Q: What is the target, and where does the antibody sit on it?

A: It is YgiN, a quinol monooxygenase from Pseudomonadota. The site spans a helical stretch and neighbouring strands and loops, mixing hydrophobic and charged side chains.

Q: Here is the target sequence: MILVTGSILARADCFDEVLRSCIEHVERSRQEPGCISHDVHVDCQNPMRLFFFEQWADEAALRTHFAVEGSKAFVKSLKGRIVETSGTKIYRTEEIAR

And here is the starting Fv: VH: QVHLVQSGAEVKEPGSSVTVSCKASGGFFFMLGFSWVRQAPGQGLEWMGGIAPFLDFTTSAQRFQGRVTFTADESTTTVYMDLSSLRSDDTAVYYCARDYGDFLAFLSRGKPSQFDSWGQGTLVTVSS VL: EIVMTQSPATLSLSSGERATLSCRASRSVGKELAWYQQKPGQAPRLLIYDASKRATGFSARFAGSGSGTEFTLTISSLQSEDSAIYYCQQHHSDSPRTFGQGTKVEIK

The predicted pose of the binder on its target:
Amino acid sequence: MILVTGSILARADCFDEVLRSCIEHVERSRQEPGCISHDVHVDCQNPMRLFFFEQWADEAALRTHFAVEGSKAFVKSLKGRIVETSGTKIYRTEEIAR
Amino acid sequence: QVHLVQSGAEVKEPGSSVTVSCKASGGFFFMLGFSWVRQAPGQGLEWMGGIAPFLDFTTSAQRFQGRVTFTADESTTTVYMDLSSLRSDDTAVYYCARDYGDFLAFLSRGKPSQFDSWGQGTLVTVSS
Amino acid sequence: EIVMTQSPATLSLSSGERATLSCRASRSVGKELAWYQQKPGQAPRLLIYDASKRATGFSARFAGSGSGTEFTLTISSLQSEDSAIYYCQQHHSDSPRTFGQGTKVEIK
């Protein structure tokens, strides 16, 4: 399984637009083959910060996700609207059995 | 660890064009940003521009605008630099280099961007 | 564009001496400054990033400092393998990346 995380700090004057774009991106991504989960969260200690948490079946599913026009359009829409980003972090992961 | 392997040396006539390839291995190719830096014999380093393949985004130094084109081929994990209208003062070693971070380095104005992996270099000689 | 000026052009020292290399920017670059080491016939190698952070694989003998327009690379005890050309490079977000002209360090 592939785990993906990332955060963006949105400008206050365009936060609602950024949040709407994030939600659209997450909802579209959930319909993609191999998407286990794709979620966006507001940081409760910094409400302008949005955190992404994604799980993908394998690397091929994630590579396909990056190639989707909707994904490219979403990332390009962030230009001029974010103050900072953590960047995208990608991990190979395995759930530890209980 | 990203590894960069470049195409071999070239000898060119003035007025012609050259394409230098840079094959990347390791990491997610889509996530990578690449820059091109050249070095004339006995001279320092000169940044030419770069590409973020995921974003279909390129940038070039003002000096090379209109003469340089950067492209990428995901299926071969290769980036290309095409330099046209070659002159004798284009004789140099051409390096590809990985920008630190991921494709967001081309979007973020506050993100540091240094070159943490370099290709071996490609000598391009433009005969006089 | 931001002009980077390095001094001296050549630094010739004995083994074990302290080398001090200077880099000046034509306008403030904050801490967005890197240093590279280049040996003859080789590609440049990242040495220092964010003005003072040492890249993996370099000895603690290498130290970077400075901010704004004035930056320094120090090699505390010069060894024969440190003979190279050292370049500073700014990557300030408002400007194309530019390099200094280099400082050649020689062991006599």

How do they meet?

A: The structures and binding outcomes here are all predictions, with no affinity measurements behind them. HC and LC mark the antibody's heavy and light chains, and numbering is sequential along each chain.

In CDR-H1, HC Phe28 rests against target Glu59, Leu62, Arg63 and Ile90, and HC Met31 against Phe66, Thr88 and Ile90. CDR-H2 meets the helical surface, while CDR-H3 reaches from target Val75 across to Thr88.

Q: What does HC Phe54 to Leu do?

A: It is predicted to be harmless. In CDR-H2, the ring lies against target Phe66, Lys72 and Val75, whereas leucine only grazes Phe66 and Lys72. HC Phe30 gains contact with target Arg63, perhaps compensating. Only improvements carry forward, so the starting design remains the current lead.

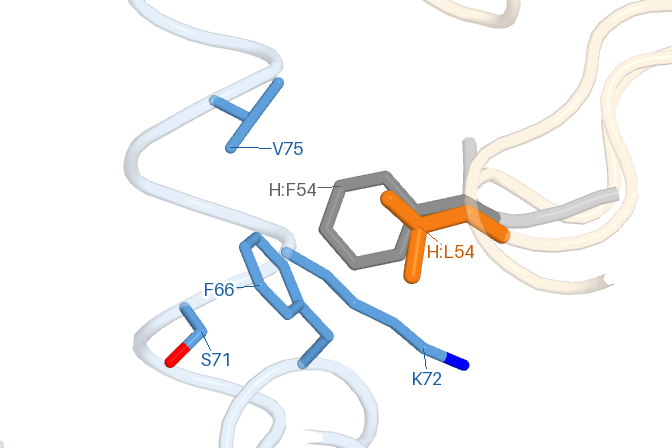
HC Phe54 to Leu, with the old side chain gray, the new one orange, and target Phe66, Ser71, Lys72 and Val75 blue. Here and below, any dashes link polar atoms that lie close in one sampled model; the text goes by what most predictions agree on, which may be fewer bonds.

Q: And HC Leu104 to Gln, in CDR-H3?

A: The modelled interface holds steady, and the mutation is set aside. Leucine contacts target Thr85 and Gly87; glutamine keeps only Thr85. HC Asp102 loses its hydrogen bond to the target Thr88 backbone, while HC Phe106 settles against target Lys76 and Lys79, possibly an even trade.

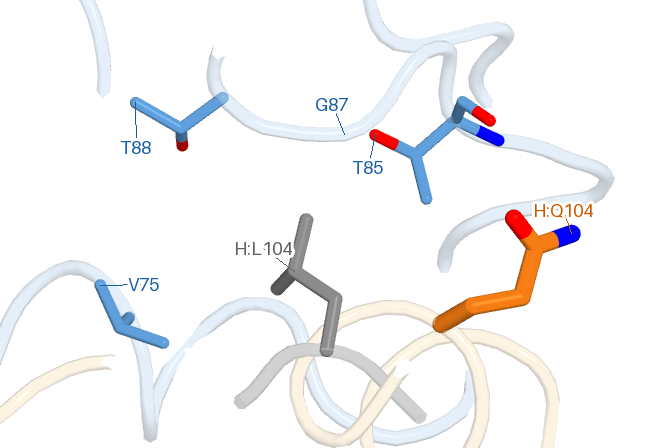
HC Leu104 to Gln, with target Val75, Thr85, Gly87 and Thr88.

Q: What about HC Leu107 to Gln, in the same loop?

A: This step is predicted to be harmful. Leucine lies against target Val75 and Lys79, but with glutamine the antibody cannot be placed reliably. Valine and the hydrocarbon stem of lysine probably favor a nonpolar neighbour.

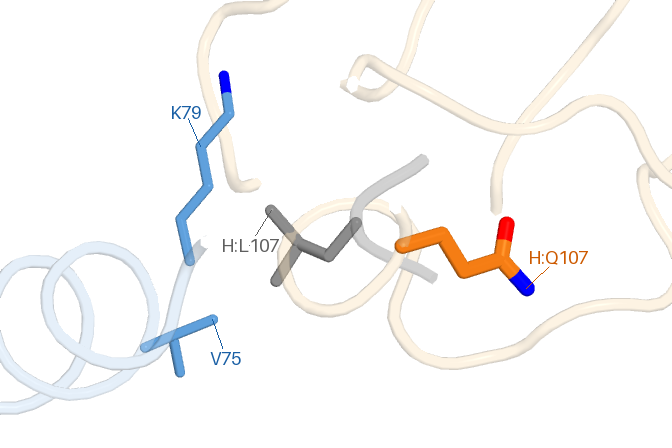
HC Leu107 to Gln, with target Val75 and Lys79.

Q: And HC Leu107 to Glu?

A: The modelled interface deteriorates, again with no dependable binding arrangement. Glutamate could in principle pair with target Lys79, but that apparently does not replace leucine's hydrophobic contact.

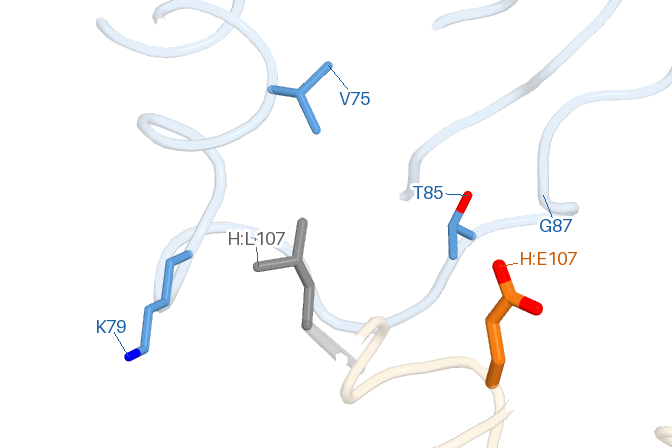
HC Leu107 to Glu, overlaid on the earlier design's pose, with target Val75, Lys79, Thr85 and Gly87.

Q: How does HC Leu104 to Val fare?

A: It is predicted to be harmless and is not kept. The shorter valine gives up target Gly87 but still reaches Thr85, as glutamine does, suggesting that the Gly87 contact is dispensable.

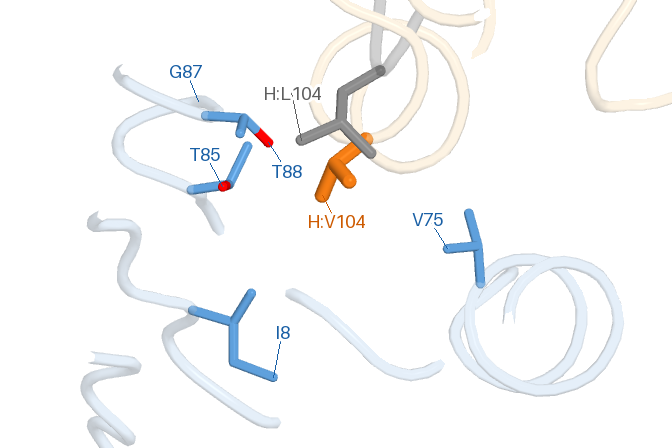
HC Leu104 to Val, with target Ile8, Val75, Thr85, Gly87 and Thr88.

Q: What about HC Phe30 to Met, in CDR-H1?

A: The modelled interface is about as good as before. Phenylalanine skims target Arg63, Phe66 and Ala67, and methionine merely brushes Lys72, so neither seems to contribute much. The current lead stands.

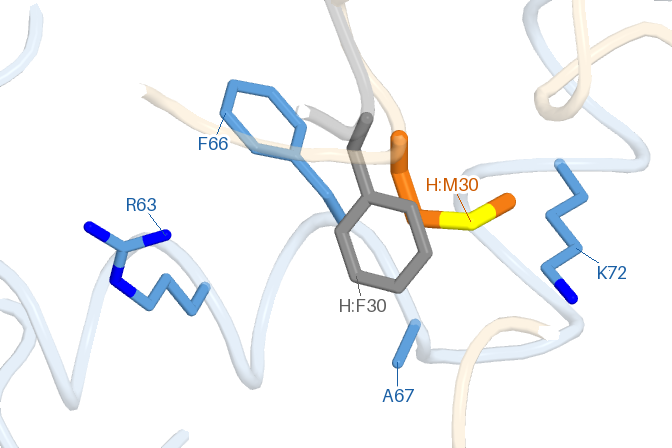
HC Phe30 to Met, with target Arg63, Phe66, Ala67 and Lys72.

Q: And next door, HC Phe29 to Ala?

A: This is predicted to be harmless too, and is left behind. Neither residue has lasting contact with the target. Elsewhere, framework HC Glu74 gains a salt bridge to target Lys72, while HC Met31 loses target Thr88.

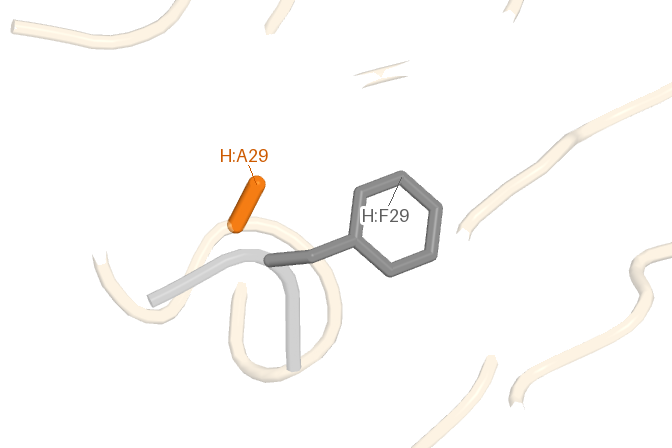
HC Phe29 to Ala, with no target residue near enough to draw.

Q: What happens with HC Leu107 to Ile?

A: The modelled interface stays level, so leucine remains. Isoleucine preserves the contacts with target Val75 and Lys79 and adds Leu78. Set beside glutamine and glutamate, this suggests that a hydrophobic side chain of about this size suits the spot.

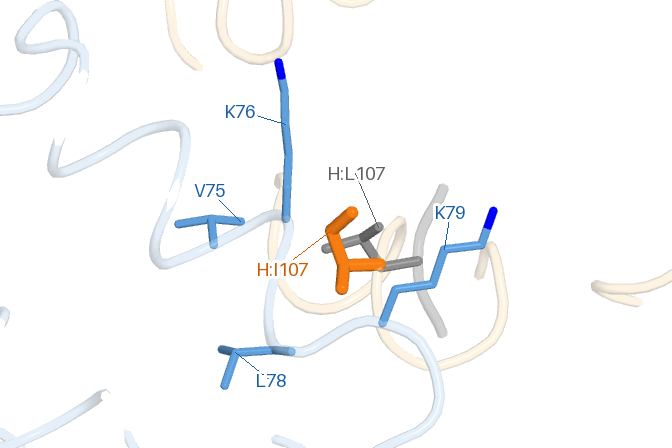
HC Leu107 to Ile, with target Val75, Lys76, Leu78 and Lys79.

Q: And HC Ser108 to Val, also in CDR-H3?

A: The mutation is predicted to be helpful and enters the current lead. Serine has no stable partner, whereas valine nestles against target Ile82, Val83, Glu84 and Thr85. Its branched, nonpolar side chain probably covers surface left unused where a loop runs into a strand. Meanwhile, HC Glu74 forms a salt bridge with target Lys72, and HC Phe28 loses target Glu59.

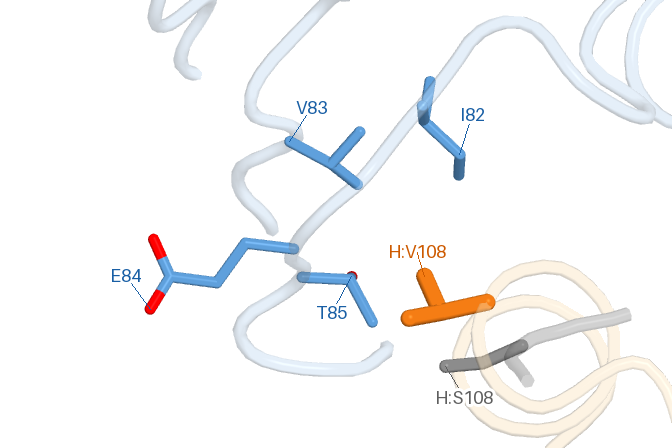
HC Ser108 to Val, with target Ile82, Val83, Glu84 and Thr85.

Q: What does HC Asp102 to Leu do in that loop?

A: The modelled interface deteriorates, so aspartate stays. It sits against target Gly87 and Thr88, hydrogen bonding to the latter's backbone and side chain. Leucine's side chain cannot make those bonds and finds no lasting contact.

HC Phe103 also loses target Phe66 and Val75, and HC Leu104 loses Thr85, although HC Phe28 and HC Phe106 pick up target Glu59 and Lys79, respectively. Aspartate may therefore help position its neighbours.

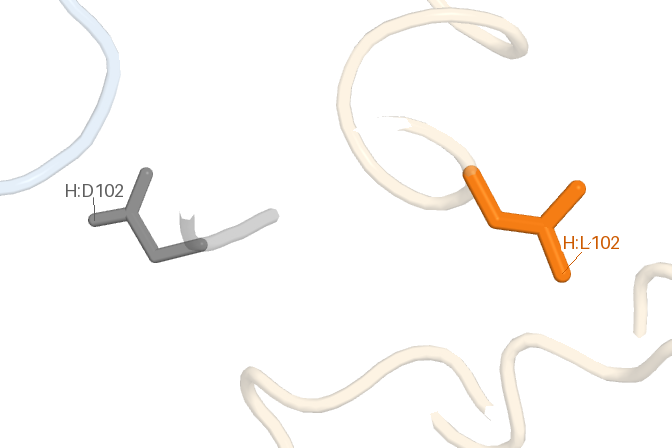
HC Asp102 to Leu, with the old binder overlaid on the new pose and no target residue near enough to draw.

Q: How about HC Ala105 to His?

A: The modelled interface improves, and histidine joins the current lead. At this CDR-H3 position, alanine hardly reaches target Thr85, while histidine rests against it. The larger side chain plausibly closes a gap.

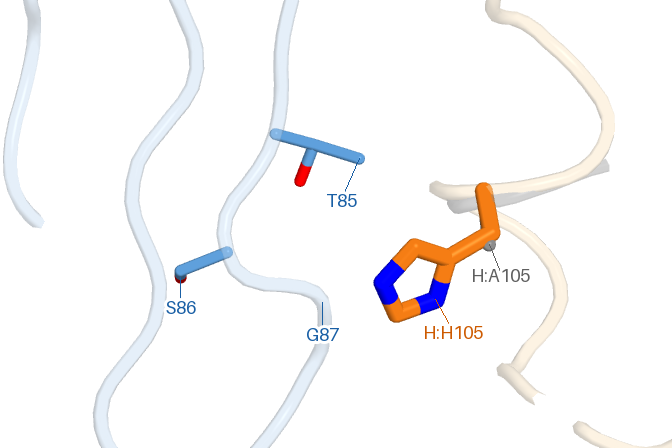
HC Ala105 to His, with target Thr85, Ser86 and Gly87.

Q: And HC Leu104 to Gly?

A: This step is predicted to be very harmful and is discarded. Leucine's contacts with target Thr85 and Gly87 shrink to a faint touch on Thr85. Since glutamine and valine are tolerated in the starting design, the position seems to need some bulk more than leucine itself. Glycine may also loosen the loop.

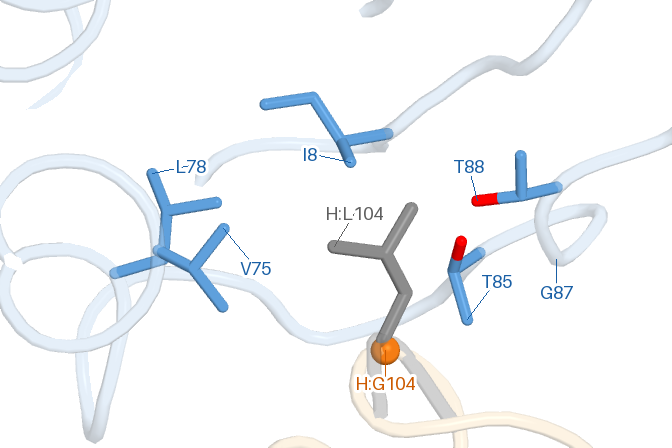
HC Leu104 to Gly, with target Ile8, Val75, Leu78, Thr85, Gly87 and Thr88.

Q: What about HC Phe57 to Glu, in CDR-H2?

A: It is predicted to be helpful and is carried forward. Phenylalanine has no consistent target contact, but glutamate forms a salt bridge with target Lys79, and that charge pairing is the likely benefit. HC Leu55 also gains target Lys76 and HC Leu104 gains Ile8, while HC Phe54 loses target Lys72.

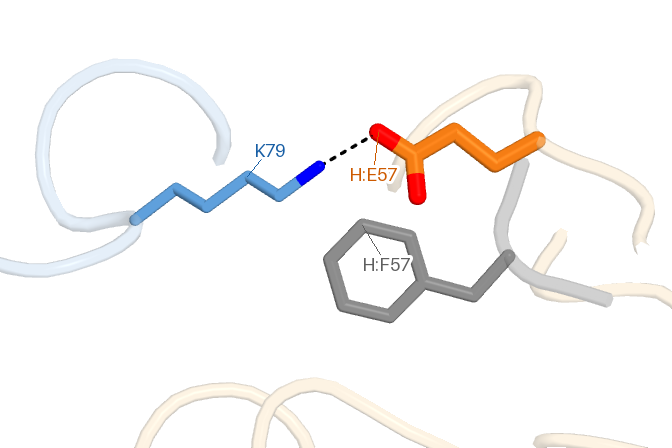
HC Phe57 to Glu, with target Lys79.

Q: And LC His91 to Tyr, in CDR-L3?

A: The modelled interface deteriorates, and histidine is retained. Neither residue steadily touches the target, so the contacts do not explain this result.

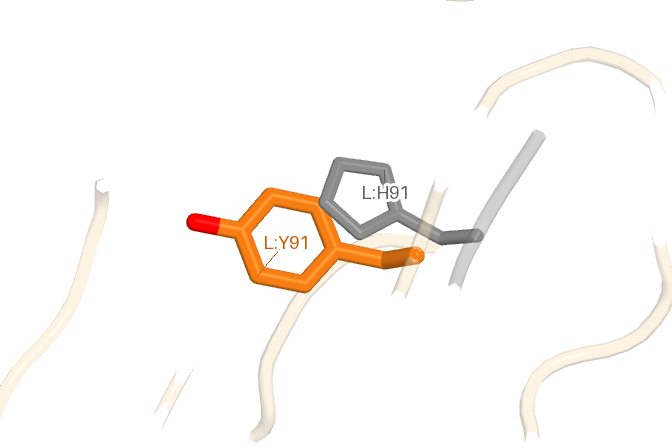
LC His91 to Tyr, with no target residue near enough to draw.

Q: What does HC Val108 to Asn do?

A: The modelled interface deteriorates sharply, so valine stays. It fits against target Ile82 through Thr85, a stretch that asparagine only skims. With serine also doing less well, nonpolar packing appears to be what matters here.

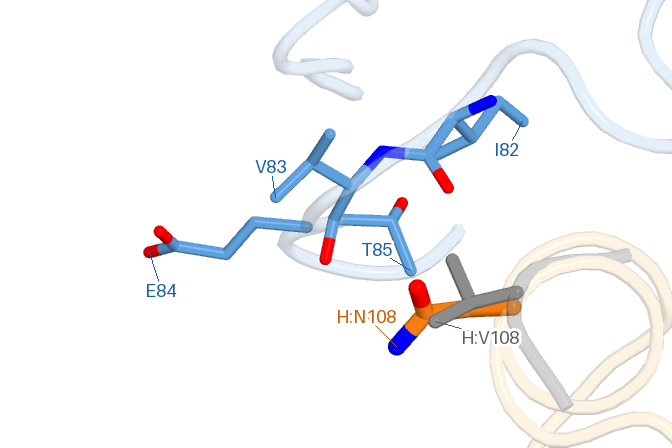
HC Val108 to Asn, with target Ile82, Val83, Glu84 and Thr85.

Q: And HC Leu107 to Phe?

A: It is predicted to be very harmful and is dropped. In the current lead, leucine contacts target Leu78, Lys79 and Ile82. The ring trades Leu78 for Val75, and HC Asp56 loses its salt bridge with target Lys76. Hydrophobicity alone seems insufficient: isoleucine fits, but a bulky ring may disturb the surrounding interface.

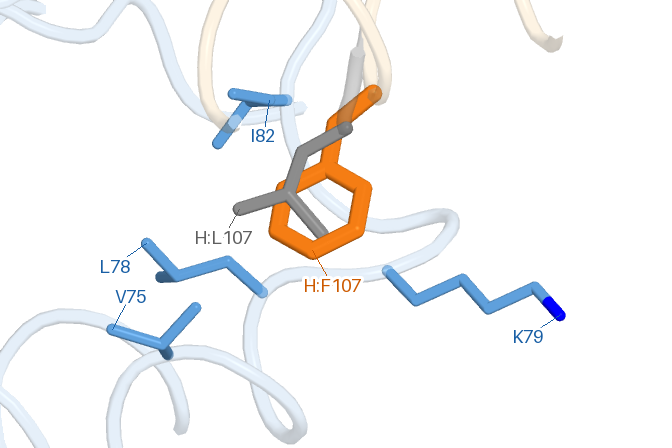
HC Leu107 to Phe, with target Val75, Leu78, Lys79 and Ile82.

Q: How does HC Phe54 to Pro fare?

A: The mutation is predicted to be harmful, leaving the current lead unchanged. Phenylalanine now leans on target Val75, whereas proline just grazes Lys76. HC Leu55 loses target Lys76, and HC Phe103 loses target Phe66. Because leucine is tolerated earlier despite sparse contact, proline's backbone constraint may matter more than the missing aromatic ring.

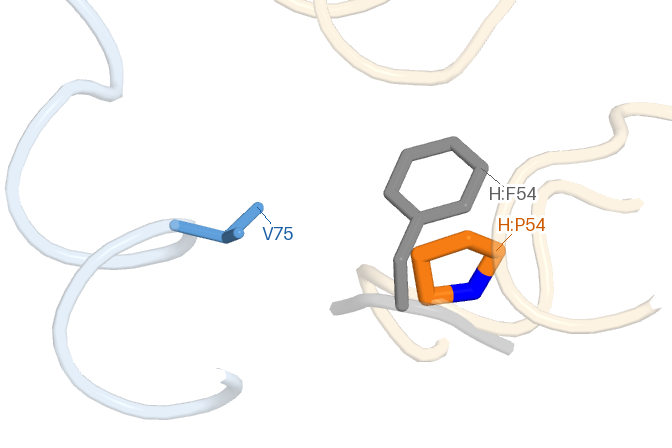
HC Phe54 to Pro, with target Val75.

Q: Which design is best overall?

A: The one combining HC Ser108 to Val, HC Ala105 to His and HC Phe57 to Glu. Its modelled interface improves greatly over the start and is predicted with confidence.

Its sequence is: VH: QVHLVQSGAEVKEPGSSVTVSCKASGGFFFMLGFSWVRQAPGQGLEWMGGIAPFLDETTSAQRFQGRVTFTADESTTTVYMDLSSLRSDDTAVYYCARDYGDFLHFLVRGKPSQFDSWGQGTLVTVSS VL: EIVMTQSPATLSLSSGERATLSCRASRSVGKELAWYQQKPGQAPRLLIYDASKRATGFSARFAGSGSGTEFTLTISSLQSEDSAIYYCQQHHSDSPRTFGQGTKVEIK

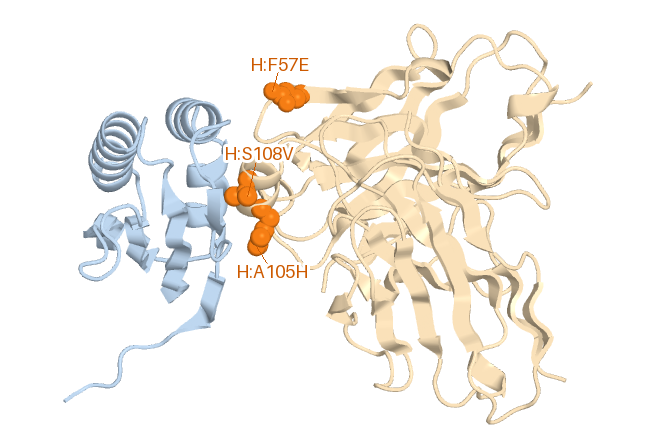
The final complex, with the target pale blue, the antibody pale orange and the side chains that differ from the start as orange spheres.

Q: What does this target want from a binder?

A: The predictions favor heavy-chain hydrophobic packing supported by polar anchors. HC Phe28, Phe30, Met31, Phe54 and Phe103 cover the target's helical surface. In CDR-H3, they favor a medium aliphatic residue at HC 107, a nonpolar one like valine at HC 108, and side chains large enough to reach target Thr85 at HC 104 and 105. HC Asp102 supplies hydrogen bonds to target Thr88, and HC Asp56, Glu57 and Glu74 pair with target Lys76, Lys79 and Lys72, respectively.

They disfavor polar or bulky aromatic residues at HC 107, polar ones at HC 108, leucine at HC 102, glycine at HC 104, proline at HC 54 and, for unclear reasons, tyrosine at LC 91.